Mutating a minibinder against a restriction-modification specificity protein

The target is a type I restriction modification DNA specificity domain-containing protein from Gammaproteobacteria, possibly a single domain of it. All structures and binding effects here come from computation, not laboratory measurement.

Target sequence: MKFKTYPSYKDSGIEWLGEVPESWETKRLKFSVGLRADKLQAINSELSYIGLENIESWTGKFLTNDSTFEAEGASNCFKIGDVLFGKLRPYLAKAFLTKTEGLCSSEFLVLKANKITPGFLIKFILSYDFINQVNSSSYGVKMPRVSWEFVGNLSIPIPPVQDQVTIVNFLDCETLRTTSYICSK

Starting binder: MLSLDERIDRLEEAYPGFILIYSQAVLRVAAARSAEEARARWRREVERHPRLAAMAEEMERLIRELFGEE

Backbone model:
């Protein structure tokens, strides 16, 4: 009897967020975000390349290094405002909001925000239980991966734009900014 | 005299993944329908992850901003 009190523990994917205001929509990620699938051969490209090693786990920070790696073969294309999400070893929580166009590792899902701001998208993706959900459904033992089919079917809240901006600004002031960044009140 | 960024960086160094836990707590609090509910959600987050208590003043500012309290 009490043993069955945890069936709600296995409810839908947004359960960990709790109830949301009536003004917040809830949609599956694939209806708010597109997957950019364009590829380009990098050997003669002038575009910058982003590998998994360039993204710090959990923080969304870009790790500048001396890597002059030139990718060979097809790489994923990204545009300004895309969110890169590392599908390899999802527990590493590697995500990055792009500031330029470029090429990246095929181990990134390249997410084009459509019905949600890119800033809110990356903050939601870099949340503890979202990462745990993604990681728990990864396949493979040594090199676990998650698919867009699984990730796209997870739910995401869509707050009004003002709330998205407030949340993003607050988190940017707390988590991703140096002292030189001006945090608006 | 640590800035907020420096305080967060130190927490992340001491507790890898703290930023994910904090971002999630912010989302849960922001999803509340009232300031009273937001504060109740924050208390539950702190119960789950006591390290979050270090950010209590920042969270109170967020709640006042989101719900228009004076």
């Amino acid at each position: 009897m009490k043993f069955k009190t945890y069936p709600s523990y296995k409810d839908s994917g947004i359960e960990w967020l709790g109830e949301v205001p009536e003004s917040w929509e809830t949609k599956r990620l694939k209806f708010s975000v597109g997957l950019r699938a364009d590829k380009l051969q990098a050997i003669n490209s002038e575009l910058s390349y982003i590998g998994l090693e360039n993204i710090e786990s959990w923080t969304g920070k870009f790790l500048t290094n001396d890597s002059t790696f030139e990718a060979e073969g097809a790489s994923n294309c990204f545009k300004i405002g895309d969110v890169l999400f590392g599908k390899l070893r999802p527990y590493l929580a590697k995500a990055f909001l792009t500031k330029t166009e470029g090429l990246c590792s095929s181990e990134f899902l390249v997410l084009k925000a459509n019905k949600i701001t890119p800033g809110f998208l990356i903050k939601f993706i870099l949340s503890y239980d979202f990462i745990n959900q993604v990681n728990s459904s990864s396949y493979g033992v040594k090199m676990p991966r998650v698919s867009w089919e699984f990730v796209g079917n997870l739910s995401i809240p869509i707050p009004p734009v003002q709330d998205q901006v407030t949340i993003v600004n607050f988190l940017d002031c707390e988590t991703l900014r140096t002292t030189s960044y001006i945090c608006s009140k | 005299m640590l800035s907020l960024d420096e305080r967060i960086d130190r927490l992340e160094e001491a507790y890898p993944g703290f930023i994910l836990i904090y971002s999630q707590a912010v989302l849960r609090v922001a999803a509340a329908r009232s300031a009273e509910e937001a504060r109740a959600r924050w208390r539950r987050e702190v119960e789950r992850h006591p390290r979050l208590a270090a950010m209590a003043e920042e969270m109170e500012r967020l709640i006042r901003e989101l719900f228009g309290e004076e």

The binder has 70 residues in four helices, and helix 2 makes most of the contacts. It runs from the target's W58, T59 and Y128, past F120, F124 and L171, to W24 and I167. Helices 1 and 4 lean on the target's stretch from T166 to T178, while the binder's R33 and R41 reach the target's E19. Each mutant is built on the best design so far, the parent, and compared with it.

1. In the L27→I variant, the binder's predicted hold on the target is stronger. This helix 2 residue stays against the target's F124 but leaves F120. Meanwhile the binder's R28 settles against the target's W16, and its E65 leaves T166. Isoleucine branches closer to the backbone and may fit better here, though the contacts offer no clear explanation. This mutant becomes the parent.

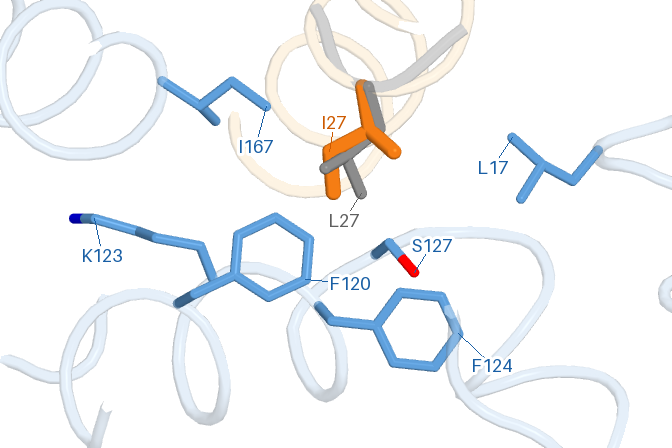
L27→I near the target's F120 and F124, with the old side chain gray, the new one orange and target residues blue. The close-ups each come from a single predicted structure, whose polar contacts are dashed; the discussion ignores those that don't recur across predictions.

2. The L20→P variant's computed affinity sinks far below the parent's. Early in helix 2, leucine lies against the target's W58, L126, S127 and Y128, and its backbone hydrogen-bonds to that of Y128. Proline, compact and lacking an amide hydrogen, keeps only the packing with W58 and Y128. The binder's D9, P16 and I19 lose their partners too, suggesting that this whole end loosens.

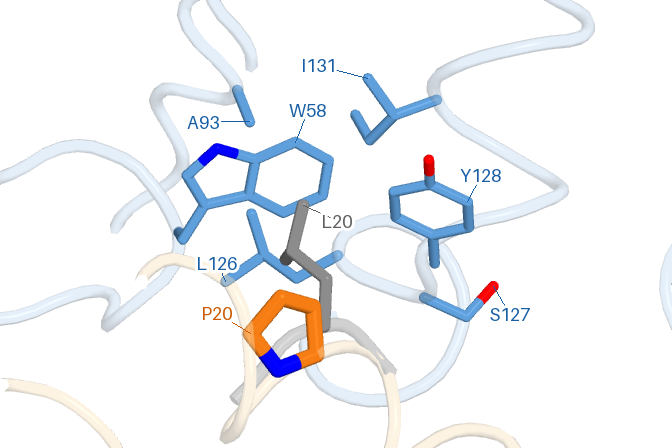
L20→P among the target's W58, L126, Y128 and I131.

3. A32→R + E65→D is a large predicted loss for binding. In the loop after helix 2, alanine only grazes the target's P21, whereas arginine hydrogen-bonds to the target backbone at L17 and E19. Position 65, in helix 4, just brushes the target's T166 either way. The binder's R41 loses its bond to E19, perhaps displaced by the new arginine, but with contacts both gained and lost elsewhere, the cause is unclear.

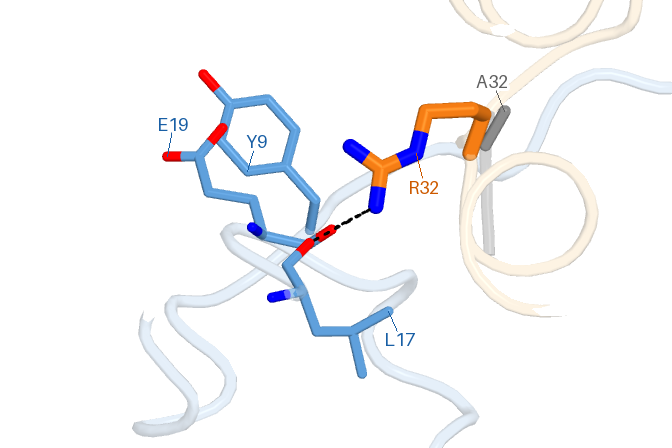
A32→R beside the target's Y9, L17 and E19.

4. With L20→P + Q24→N, the modelled hold is much weaker. Asparagine in helix 2 preserves glutamine's hydrogen bonds to the target's D129 and adds one to the Y128 backbone. Proline, however, gives up its own backbone bond and touches only the target's W58. Since L20→P is so costly alone, it is the likely cause.

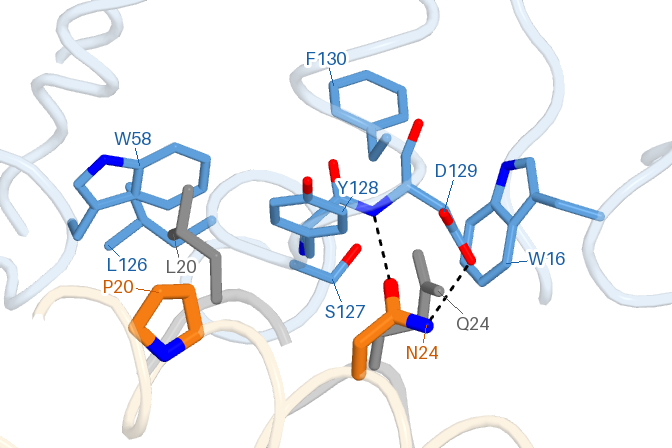
L20→P + Q24→N with the target's W16, W58, Y128 and D129.

5. The predicted affinity of I27→Y + E37→D falls far below the parent's. Isoleucine rests on the target's F124, while E37 in helix 3 has no lasting contact. The mutant cannot be placed on the target with confidence. A large, polar-tipped ring may overfill the space at 27, though the two mutations are not tested separately.

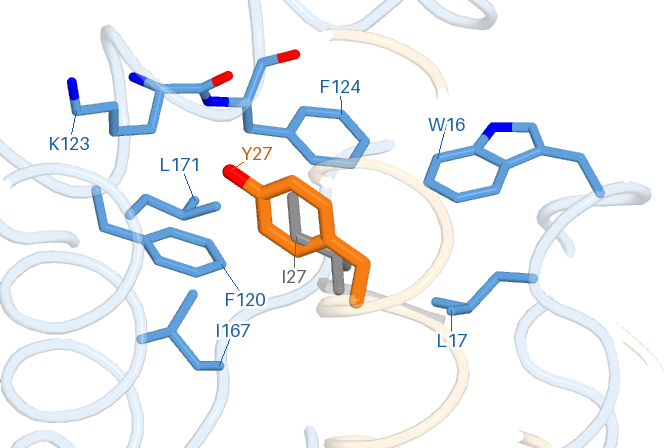
I27→Y amid the target's F120, K123, F124 and I167.

6. S34→F + R41→L is expected to cost a great deal of binding. Loop position 34 makes no consistent contact before or after. In helix 3, R41 hydrogen-bonds to the backbone of the target's E19, which a leucine side chain cannot do. The binder's R48 gains a salt bridge to the target's D129, while its D9 loses one to K61. Losing the arginine may matter, as may an unpartnered greasy ring at 34.

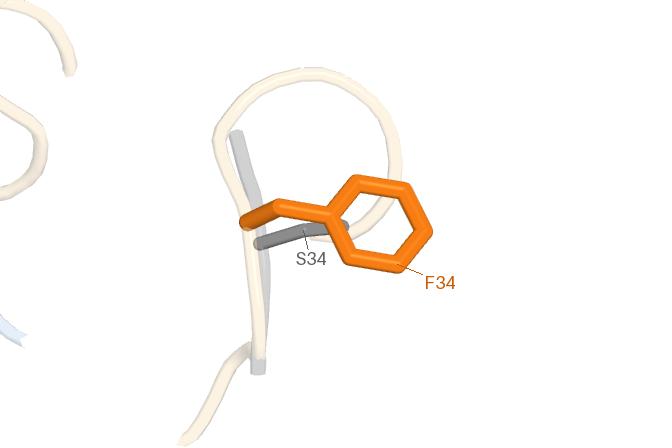
S34→F, with no target residue near enough to draw.

7. In the L20→P + I27→L variant, the computed hold is far weaker. Restoring leucine at 27 recovers the contact with the target's F120. Proline again loses the backbone bond to the target's Y128 and keeps only W58, and the binder's P16 and I19 come away. Extra packing farther along the helix apparently cannot make up for this.

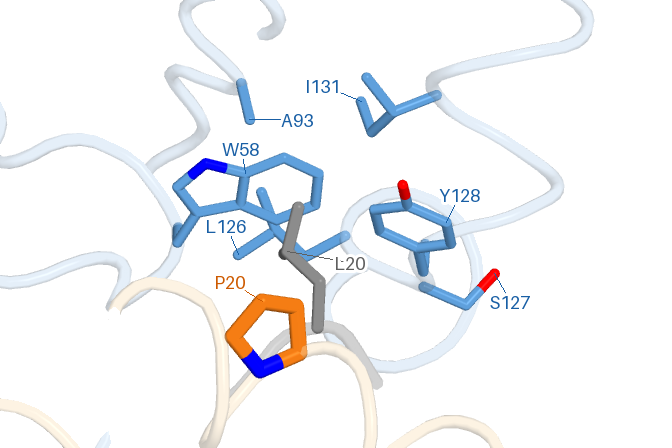
L20→P facing the target's W58, A93, L126 and Y128.

8. For R33→V + L62→K, predicted affinity drops well below the parent's, by a wide margin. In the parent, loop residue R33 packs and hydrogen-bonds with the target's Y9, and L62 in helix 4 covers the target's F170. No reliable binding arrangement emerges for the mutant. Shortening the arginine or putting a charge against an aromatic ring could each be responsible.

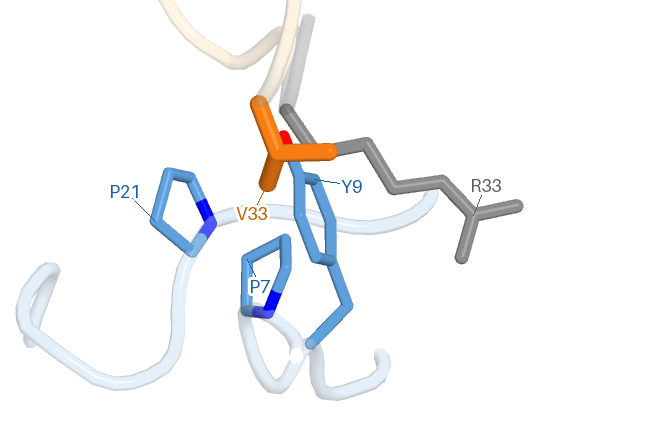
R33→V overlaid on the parent's pose, near the target's P7, Y9 and P21.

9. S23→F + E58→P is a heavy loss for modelled binding. The small serine in helix 2 sits just within reach of the target's K123, L126 and L171, and E58 lies on the target's F170 and E174. The mutant's position is uncertain, so its contacts cannot be read. Phenylalanine may be too big for the gap, and proline may kink helix 4.

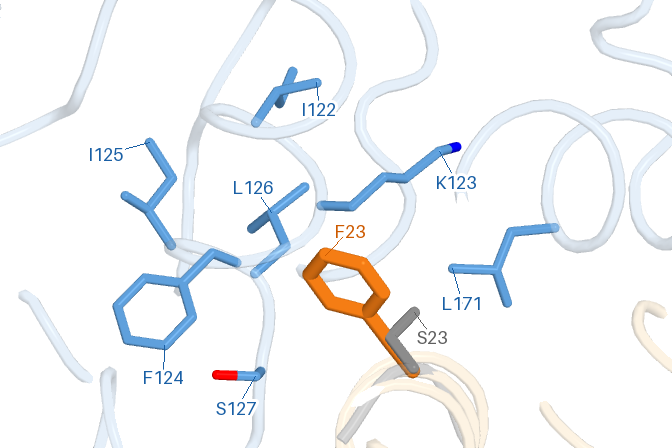
S23→F overlaid on the parent's pose, near the target's K123, L126 and L171.

10. The A31→K + M55→Y mutant has a much weaker predicted hold. A31, at the end of helix 2, tucks against the target's W24, while M55 in helix 4 hardly reaches the target's E174. Both replacements are larger, and no convincing complex results. Lysine may lack room beside the tryptophan, but the tyrosine could also contribute.

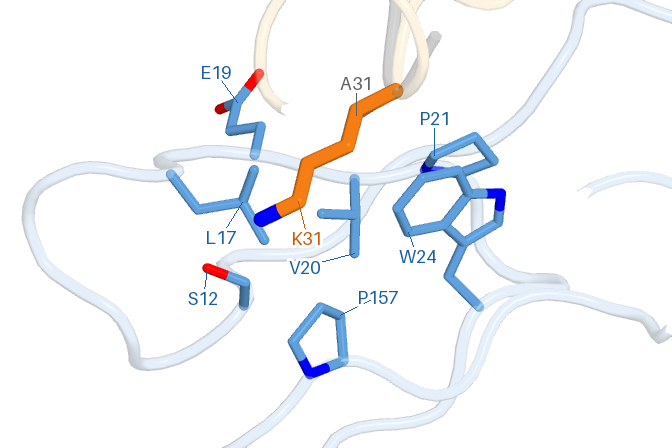
A31→K overlaid on the parent's pose, near the target's L17, V20 and W24.

11. With I21→L + A31→H, computed affinity sinks far beneath the parent's. In helix 2, I21 contacts the target's Y128 and A31 contacts its W24. Again the mutant has no dependable placement. Isoleucine to leucine is the milder change, so crowding at 31 is a reasonable guess, consistent with the lysine mutant but not isolated by either.

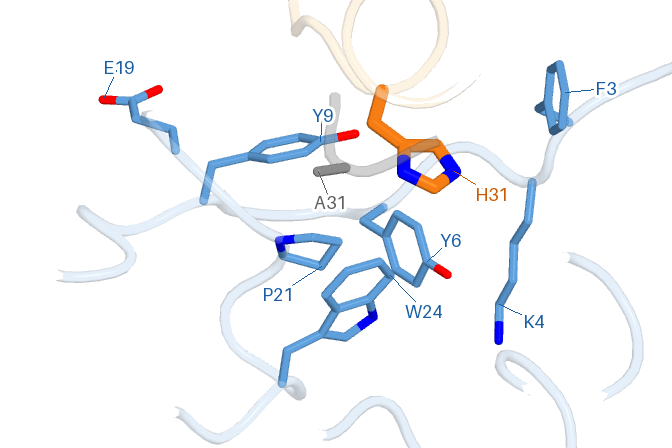
A31→H near the target's E19, P21 and W24.

12. L4→Q + S23→N is a predicted gain for binding. In helix 1, glutamine keeps leucine's contact with the target's E174 and adds a hydrogen bond to the F170 backbone. At 23, asparagine turns serine's glancing contacts into a hydrogen bond with the target's L126 backbone and packing against L171. Both amides seem to satisfy available backbone groups, and either or both could account for the gain. This mutant is the new parent.

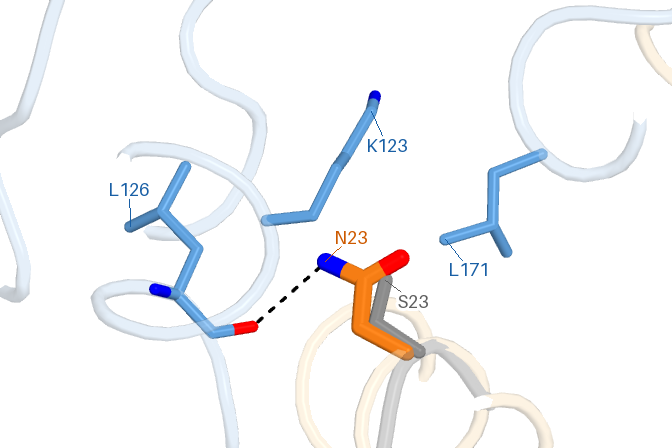
S23→N with the target's K123, L126 and L171.

13. In the L20→A + Q24→N variant, the modelled hold is weaker. Alanine keeps the backbone bond to the target's Y128 but cannot reach A93, L126 or I131 as leucine does. Asparagine holds on to the target's D129, though not the Y128 backbone. The binder's N23 also loses its bond to L126. The reduced packing at 20 looks the likelier cause.

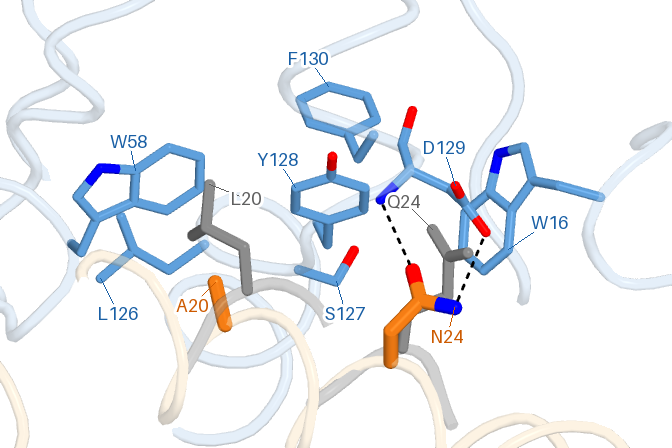
L20→A + Q24→N beside the target's W58, S127, Y128 and D129.

14. With L20→A alone, predicted affinity falls far below the parent's. The same contacts with the target's A93, L126 and I131 disappear, as does the binder's N23 hydrogen bond. The backbone link to Y128 survives, so side-chain bulk seems to matter in its own right. The drop is larger than in the previous mutant, suggesting that Q24→N cushions it.

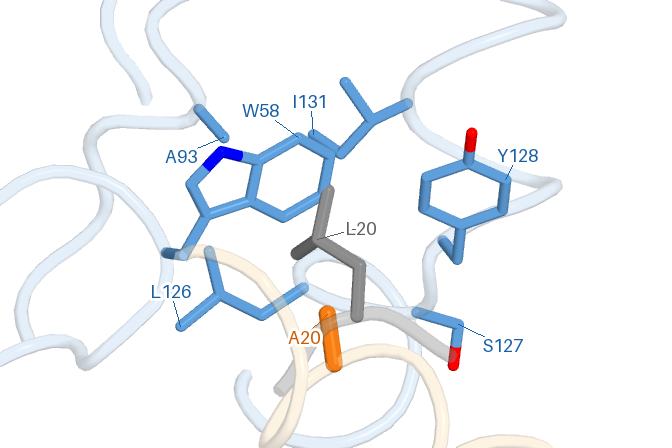
L20→A among the target's A93, L126, Y128 and I131.

15. I19→T + Q24→N is a computed gain for binding. Threonine, at the start of helix 2, touches the target's T59 as isoleucine does. Asparagine reproduces glutamine's contacts, including hydrogen bonds to the target's Y128 and D129, and the binder's H49 now meets Y128. Such similar contacts explain little. The alanine mutants hint that the shorter amide helps, but threonine may contribute too. Both mutations pass into the new parent.

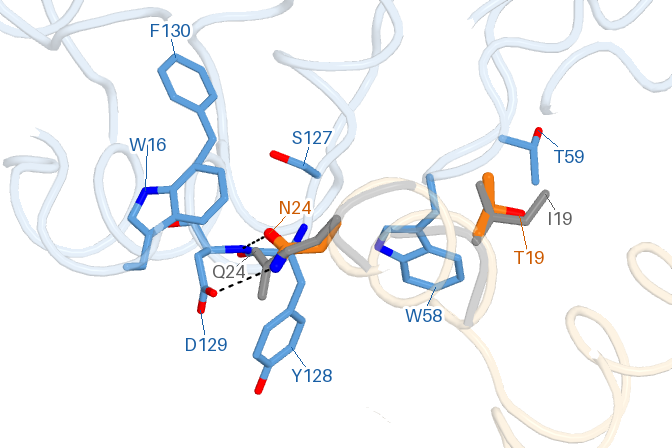
I19→T + Q24→N with the target's T59, Y128 and D129.

16. In the D5→E + L20→H variant, the predicted hold is about unchanged. Either acid in helix 1 rests on the target's C173. Histidine keeps the backbone bond to the target's Y128 and the packing with W58, L126 and I131, trading A93 for S127. Its ring plausibly supplies the bulk that alanine lacks. The parent stays.

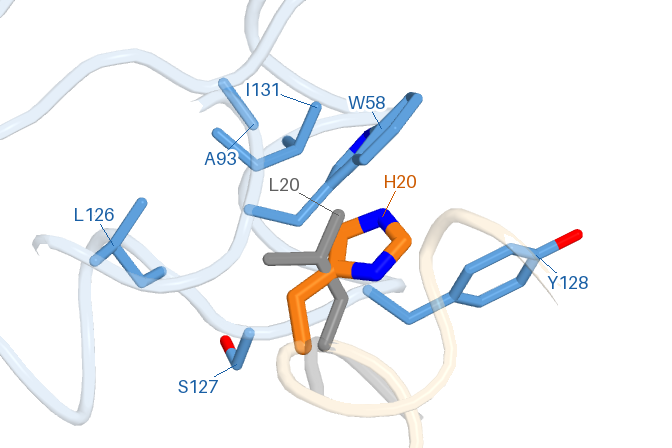
L20→H among the target's W58, L126, Y128 and I131.

17. The computed affinity of A30→S + R48→Y stays roughly level with the parent's. Serine fits against the target's W24 and I167 as alanine does in helix 2. Tyrosine in helix 3 gives up the salt bridge to the target's D129, and the binder's H49 leaves Y128. The binder's R28 pairs with D129 instead, which may compensate. Neither mutation is kept.

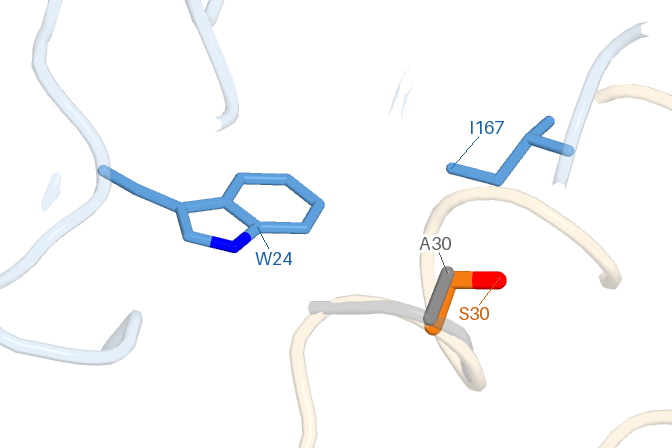
A30→S beside the target's W24 and I167.

The best design overall is mutant 15, carrying L4→Q + I19→T + S23→N + Q24→N + L27→I. It is predicted to bind far better than the starting design, with a confidently modelled interface.

Final binder: MLSQDERIDRLEEAYPGFTLIYNNAVIRVAAARSAEEARARWRREVERHPRLAAMAEEMERLIRELFGEE

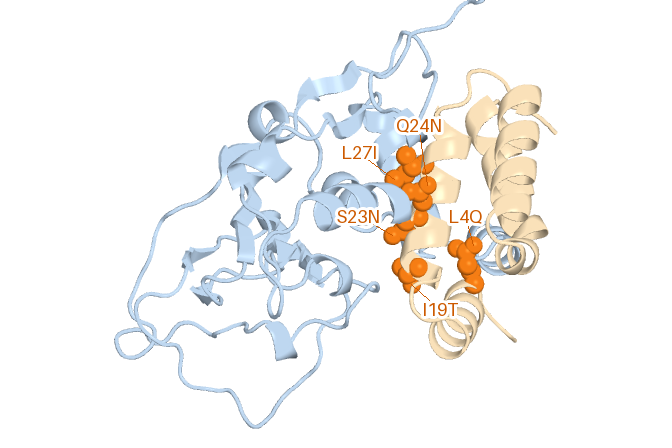
The final complex, with the target pale blue, the binder pale orange and side chains that differ from the start as orange spheres.

So what does this target want? The predictions favor an interface carried by helix 2. Binder position 20 needs enough bulk to fill the space among the target's W58, L126, Y128 and I131, along with a backbone bond to Y128. Leucine serves, histidine appears tolerated, and alanine and proline are costly. At 27, isoleucine is preferred to leucine against the target's F124. Amides at 4, 23 and 24 hydrogen-bond to the target's F170, L126 and Y128–D129 respectively, and threonine suits 19, although these gains all come in pairs.

With less certainty, the predictions favor small residues at 30 and 31 beside the target's W24, arginines at 33 and 41 near its E19, and a hydrophobic residue at 62 over its F170. They argue against large rings at 23 and 27, bulky side chains at 31 and 32, and proline in helix 4, though each of those appears only alongside a second mutation.